# Sequence changes in a minibinder against a bacterial DUF4258 domain-containing protein

Target sequence: MMEPLRLDYTRHAVHAMEERMIPREWVESAVEEPALRTTDPNVPEAERFFRRVPERGDRVLRVVVNTRVVPWRVVSVFFDRSKRGEL

Starting binder: QLLRRYRGRYRRRRLPVPPPDEEEEEEVDVVMPLDEDGYYYILFYPPESDDPDDYYEVVGYPNSPIVQRALRLLQ

Modelled complex:
């Protein structure tokens, strides 16, 4: 039996999600099943997770996660316009 | 909201050589959370978009070159 994904969130990430009306389910989906996953060039402990969001016209959600802590901590969430149509 | 935001103009030149005849201006927010993991966030708002949610965000350390350059330009 699979357990639900557990993520911690910074206040910055929560605030961005509230302002953009991004539910946690979209962030969880991007982290669990990313279309693209890369290292963050500026923050070595962090990774970028990308996934299309059909509910927002297939805009690509980018989630930045510190993967060197437990639970993993989401630090940044926004729609990355440069990836639209590529994933 | 316990976040400090500093809004200013961030001029980004086309790189690497030569710079454009006129600079492109972007509005920039620098977010410095007062009681979190110590990350700073730089939000770049493209000038050709009217959507306030249409920005690109960079995460960085307070002492990183990109953050320090942004802070210096806002002062």
């Amino acid at each position: 039996m699979m357990e639900p994904l557990r993520l911690d969130y910074t206040r910055h990430a929560v605030h961005a999600m509230e302002e953009r009306m991004i539910p946690r389910e979209w962030v969880e989906s991007a982290v669990e099943e990313p279309a693209l996953r890369t290292t963050d060039p500026n923050v070595p402990e962090a990774e970028r997770f990308f996934r299309r969001v059909p509910e927002r016209g297939d805009r690509v959600l980018r989630v930045v996660v510190n993967t060197r802590v437990v639970p993993w901590r989401v630090v940044s969430v926004f729609f990355d316009r440069s990836k639209r149509g590529e994933l | 909201q316990l976040l400090r935001r500093y809004r200013g103009r961030y001029r980004r030149r086309r790189l690497p050589v030569p710079p454009p005849d006129e600079e492109e201006e972007e509005e920039v927010d620098v977010v410095m959370p007062l009681d979190e993991d110590g990350y700073y966030y730089i939000l770049f708002y493209p000038p050709e978009s009217d959507d306030p949610d249409d920005y690109y965000e960079v995460v960085g350390y307070p002492n990183s070159p990109i953050v320090q350059r942004a802070l210096r330009l806002l002062q």

All structures and binding outcomes here are computed predictions, not measurements.

## Glutamine 1 to asparagine, arginine 5 to phenylalanine, methionine 32 to leucine, tyrosine 61 to arginine

With these changes, the binder ends up with better predicted binding. Its loop residue Tyr61 lies against target Val43, Pro44 and Glu45, hydrogen-bonding to the last; Arg61 instead forms a salt bridge with Glu45. That charge pairing may help, though it is not tested alone. The other new residues make little or no contact, and the binder loses some links to target Thr10 and Arg11. This mutant becomes the baseline.

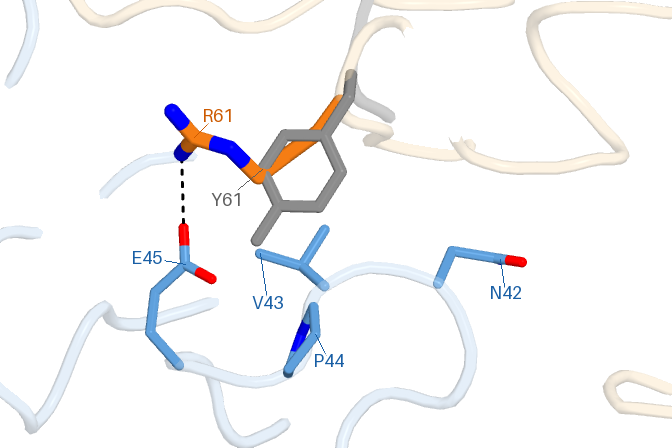
Tyrosine 61 to arginine, with the old side chain gray, the new one orange, and target Asn42, Val43, Pro44 and Glu45 blue. These views use one predicted model apiece and draw its polar contacts as dashes; some don't hold up in repeat predictions, and the text doesn't count them.

## Glutamate 23 to glutamine, tyrosine 41 to leucine, tyrosine 56 to tryptophan

One would expect this mutant to bind more weakly than the baseline. In the binder's fourth strand, Trp56 still rests on target Phe78 and Asp80 but lacks tyrosine's hydrogen bond to target Arg62. Neutral Gln23 gives up a salt bridge to target Arg48, while Leu41 stays against target His12. The lost polar links may explain the decline, and the baseline stands.

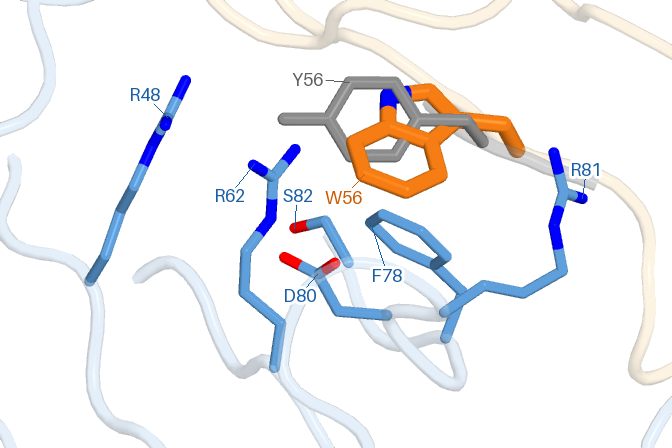
Tyrosine 56 to tryptophan, with target Arg62, Phe78, Asp80, Arg81 and Ser82.

## Aspartate 37 to glutamate, arginine 69 to glutamate

By the model's reckoning, this mutant is a weaker binder than the baseline. Either acid at binder loop position 37 touches target Thr10 and pairs with target Arg73, and position 69, in the binder's second helix, has no lasting contact before or after. The contacts do not explain the result. Neither change is kept.

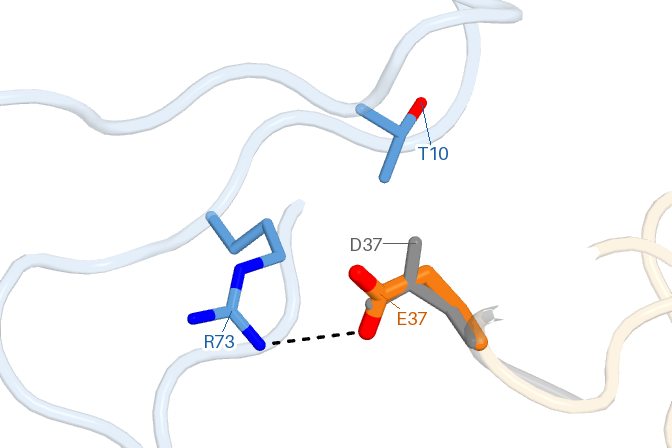
Aspartate 37 to glutamate, with target Thr10 and Arg73.

## Tyrosine 41 to threonine, glutamate 57 to glutamine

Under these changes, predicted affinity falls sharply. In the binder's fourth strand, Glu57 hydrogen-bonds to target His12 and Ser76; Gln57 keeps Ser76 but trades His12 for the backbone of target Val77. In the third strand, Thr41 replaces tyrosine's packing against His12 with a hydrogen bond. This histidine may prefer an acid and a larger side chain beside it. Both changes are dropped.

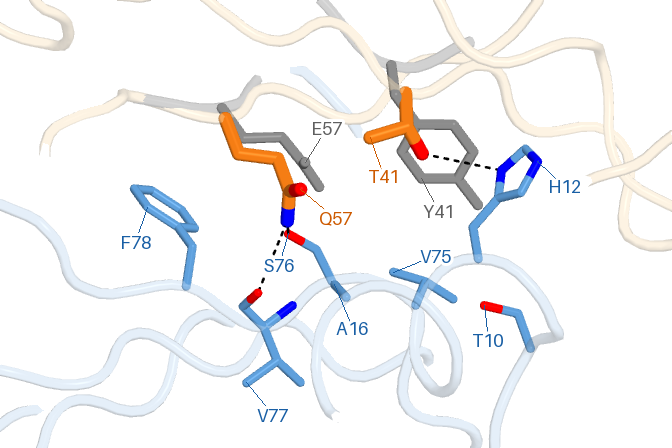
Glutamate 57 to glutamine and tyrosine 41 to threonine, with target His12, Ser76, Val77 and Phe78.

## Tyrosine 56 to phenylalanine, valine 58 to tryptophan

As for this pair, the binder ends up binding far worse in the model. Phe56 keeps a ring on target Phe78 but has no hydroxyl to offer target Arg62. Along the same binder strand, Trp58 only grazes the target, as valine does. The missing hydrogen bond or the added bulk could be responsible, and the baseline is unchanged.

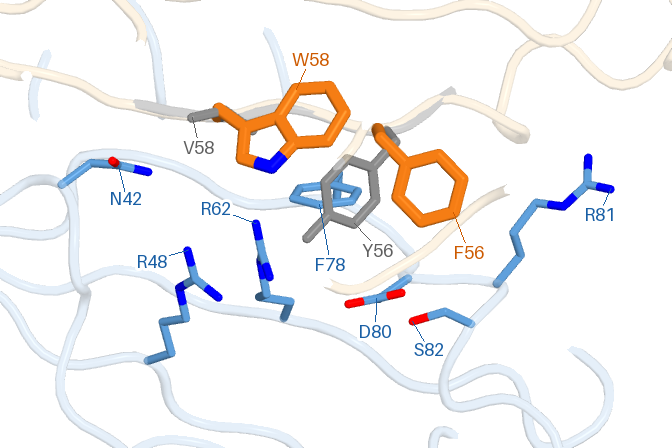
Tyrosine 56 to phenylalanine and valine 58 to tryptophan, with target Asn42, Arg48, Arg62 and Phe78.

## Glutamate 36 to tyrosine, proline 52 to aspartate, tyrosine 56 to aspartate

One would expect far weaker binding from this mutant. It cannot be placed reliably on the target, so its contacts are unknown. In the baseline, Glu36 pairs with target Arg11, the Pro52 backbone bonds to target Arg20, and Tyr56 lies against target Arg62, Phe78 and Asp80. Replacing that ring with an acid near Asp80 is plausibly unfavorable. The changes are discarded.

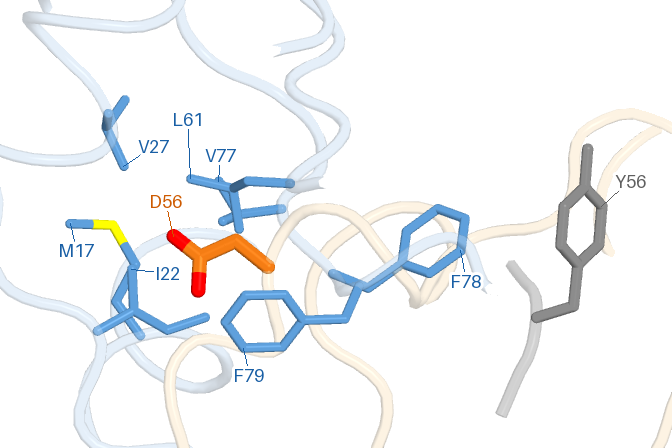
Tyrosine 56 to aspartate, overlaid on the baseline pose, with target Leu61, Val77, Phe78 and Phe79.

## Glutamate 23 to lysine, aspartate 51 to glutamate, tyrosine 55 to leucine

The model rates this mutant about as good a binder as the baseline. All three positions lie in binder loops. Leu55 fits against target Arg20 and Phe78 as tyrosine does, suggesting that a nonpolar side chain suffices. Glu51 preserves the salt bridge to target Arg59. Lys23 loses the one to target Arg48, perhaps offset by new contacts from binder Glu57 and Val59. The baseline stays.

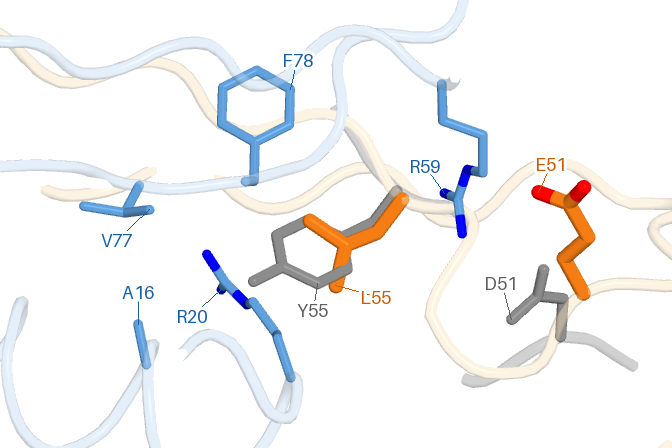
Tyrosine 55 to leucine and aspartate 51 to glutamate, with target Arg20, Arg59 and Phe78.

## Aspartate 53 to tryptophan, tyrosine 56 to phenylalanine, glutamate 57 to leucine

Under these changes, computed affinity drops steeply, and no dependable pose emerges. The baseline's Asp53 pairs with target Arg20, Arg56 and Arg59, while its Tyr56 and Glu57 side chains hydrogen-bond to target Arg62, His12 and Ser76. The hydrophobic replacements probably leave those polar partners unsatisfied. None is kept.

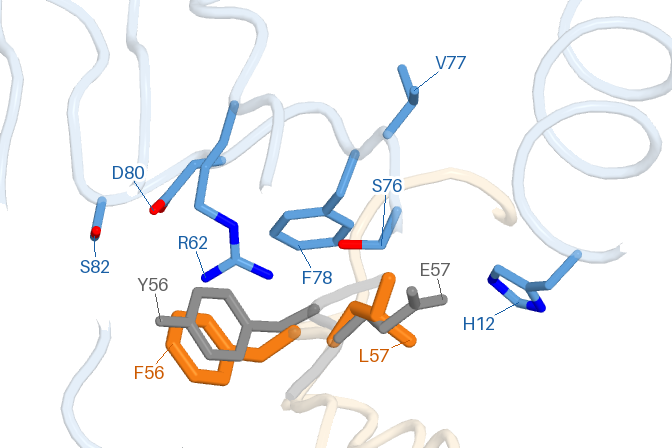
Glutamate 57 to leucine and tyrosine 56 to phenylalanine, with target His12, Arg62, Ser76 and Phe78.

## Proline 19 to isoleucine, aspartate 21 to glutamate, phenylalanine 44 to tyrosine

With this set, the binder ends up binding better in the prediction. Its loop residue Asp21 pairs with target Arg48, whereas the longer Glu21 reaches target Lys83. Ile19 only brushes target Arg81, and Tyr44, in the binder's third strand, makes no stable contact. Binder Leu2 also settles against target Ala16. Longer reach may help, but the credit cannot be divided. This mutant is the new baseline.

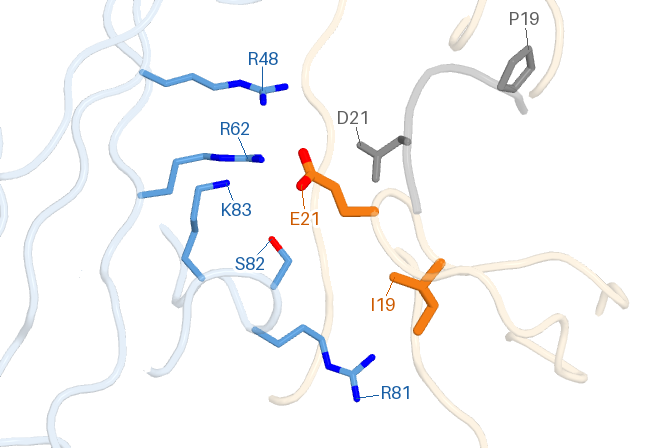
Aspartate 21 to glutamate and proline 19 to isoleucine, with the old binder overlaid on the new pose beside target Arg48, Arg81 and Lys83.

## Asparagine 1 to histidine, tyrosine 55 to glutamine, glycine 60 to tryptophan

One would expect this mutant to bind much more weakly than the baseline. Binder Gln55 hydrogen-bonds to target Arg20 but gives up the packing on Arg20 and Phe78 that both tyrosine and leucine supply. Binder His1 loses a backbone hydrogen bond to target Glu19, and Trp60 presses on target Asn42, which glycine hardly meets. Lost nonpolar contact and added bulk are both possible causes. The baseline holds.

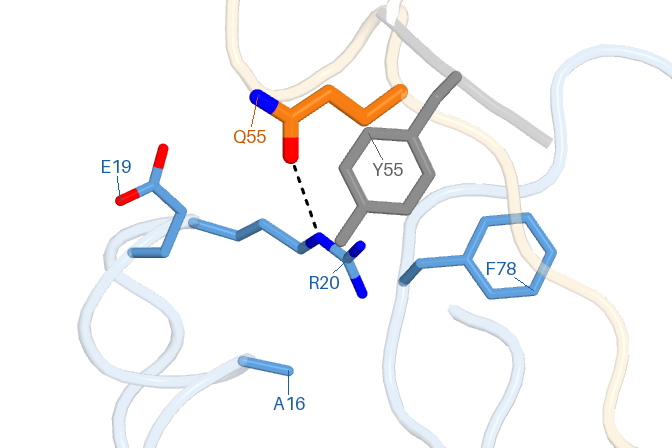
Tyrosine 55 to glutamine, with target Ala16, Glu19, Arg20 and Phe78.

## Phenylalanine 5 to aspartate, valine 59 to isoleucine

By the model's reckoning, this is a far weaker binder. In the current baseline, Phe5 of the first helix lies against target Arg11 and His15; Asp5 loses both, and neighboring binder residues lose contacts too. Binder Val59 nestles among target Val43, Val64, Val75 and Ser76, but Ile59 retains only Val43. The helix may need its nonpolar anchor, and isoleucine may be too large for the valine patch. Both changes are dropped.

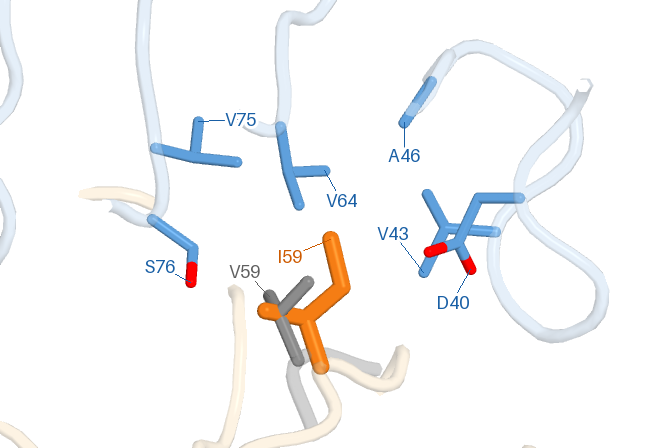
Valine 59 to isoleucine, with target Val43, Val64, Val75 and Ser76.

## Proline 18 to arginine, aspartate 37 to glutamate

Under these changes, predicted affinity moves upward. Asp37 in this baseline only skims the target, whereas Glu37 rests on target Thr10 and forms a salt bridge with target Arg73. Binder loop residue Arg18 has no persistent contact, though binder Glu26 and Asp54 gain links to target Arg81. Glu37 also appears in an earlier, weaker mutant, so any benefit may depend on context or on the accompanying change. Both changes enter the baseline.

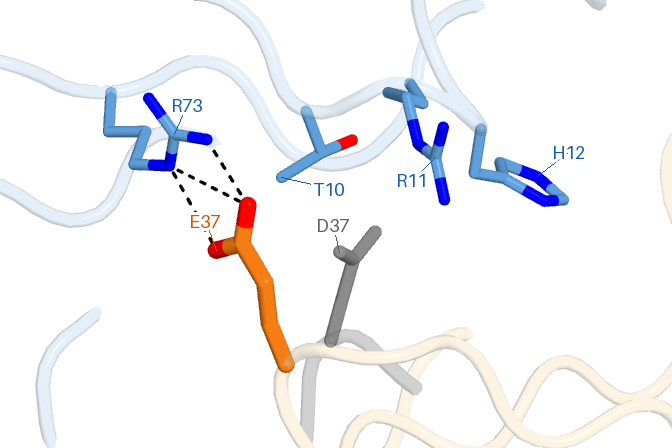
Aspartate 37 to glutamate, with target Thr10, Arg11, His12 and Arg73.

## Aspartate 51 to leucine, aspartate 54 to serine, tyrosine 55 to asparagine, glutamate 57 to arginine

As for these changes, the binder ends up with far worse predicted binding and no trustworthy pose. Three acids disappear, including the partners of target Arg59, His12 and Ser76, along with a ring that covers target Arg20 and Phe78. A new positive charge probably also suits this arginine-rich surface poorly. The baseline is retained.

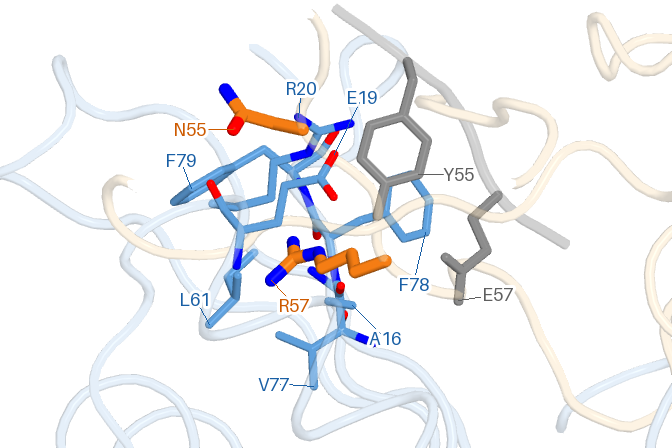
Glutamate 57 to arginine and tyrosine 55 to asparagine, overlaid on the baseline pose, with target Arg20, Arg62 and Phe78.

## Glutamate 26 to alanine, tyrosine 41 to tryptophan, aspartate 51 to leucine

One would expect this mutant to hold the target far less tightly. Binder Ala26, in the second strand, and Leu51 lose salt bridges to target Arg81 and Arg59, respectively. Trp41 keeps tyrosine's contact with target His12 and its hydrogen bond to the target Val75 backbone, but no longer packs against that valine. The lost charges may account for much of the decline. Nothing carries forward.

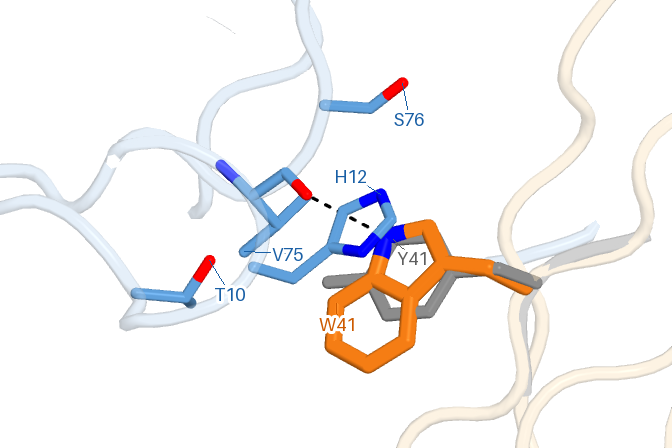
Tyrosine 41 to tryptophan, with target Thr10, His12, Val75 and Ser76.

## Phenylalanine 5 to tryptophan, aspartate 53 to tyrosine, glutamate 57 to threonine

The model judges this mutant a much weaker binder than the baseline. The short Thr57 still touches target Phe78 but loses the hydrogen bonds to target His12 and Ser76. Tyr53 exchanges salt bridges with target Arg56 and Arg59 for contacts with target Glu19 and Arg20. These losses apparently outweigh a new hydrogen bond from Trp5 to target His15. The baseline stands.

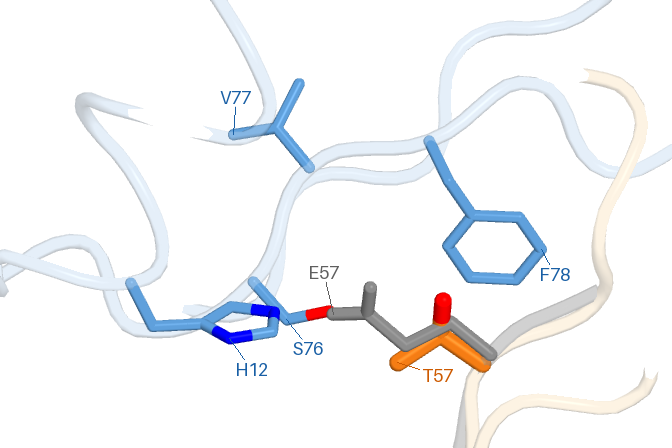
Glutamate 57 to threonine, with target His12, Ser76, Val77 and Phe78.

## Glutamate 37 to serine, tyrosine 39 to asparagine, tyrosine 41 to asparagine, aspartate 54 to glutamate

Under these changes, modelled affinity falls a long way, and the binder's placement is uncertain. In the baseline, Tyr39 and Tyr41 together cover target His12, Val43 and Val75, Glu37 pairs with target Arg73, and the Asp54 backbone bonds to target Arg81. Small polar residues probably cannot replace the two rings and the salt bridge. The changes are discarded.

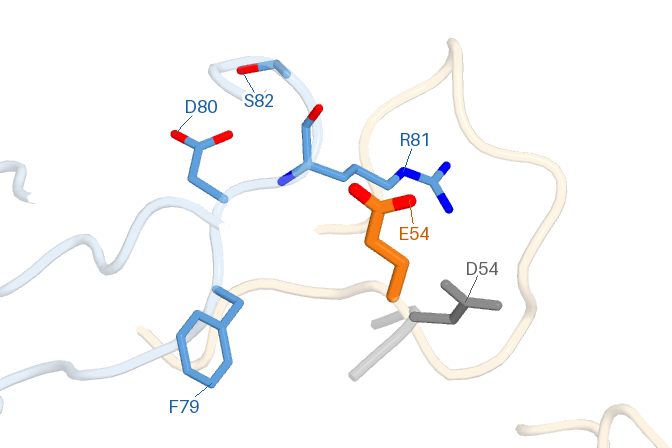
Aspartate 54 to glutamate, overlaid on the baseline pose, with target Phe79, Asp80, Arg81 and Ser82.

## The final design and what the predictions favor

The best design is the baseline established by proline 18 to arginine and aspartate 37 to glutamate. It also carries Asn1, Phe5, Ile19, Glu21, Leu32, Tyr44 and Arg61, and is predicted to bind far better than the start, with a confidently modelled interface.

Final binder: NLLRFYRGRYRRRRLPVRIPEEEEEEEVDVVLPLDEEGYYYILYYPPESDDPDDYYEVVGRPNSPIVQRALRLLQ

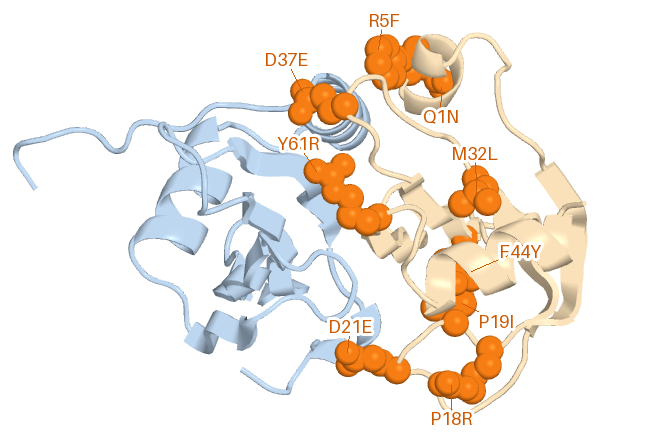
The final complex, with the target pale blue, the binder pale orange, and side chains that differ from the start as orange spheres.

Every mutant combines changes, so preferences at single positions are inferences. At the center, the predictions favor binder residues that both pack and hydrogen-bond: Glu57 against target His12, Ser76 and Phe78; Tyr56 against target Arg62 and Phe78; and Tyr39 and Tyr41 around target Val75. They also favor nonpolar contact from a compact Val59 among the target's valines, tyrosine or leucine at binder position 55, and Leu2 and Phe5 beside target His15.

Around this center, they favor complementary charges: acids at binder positions 21, 26, 37, 51 and 53 facing the target's arginines and Lys83, and Arg61 facing target Glu45. They argue against neutralizing or reversing the charge of binder Glu57, removing the Tyr56 hydroxyl, swapping interface rings for small polar side chains, or replacing these paired acids with hydrophobic residues.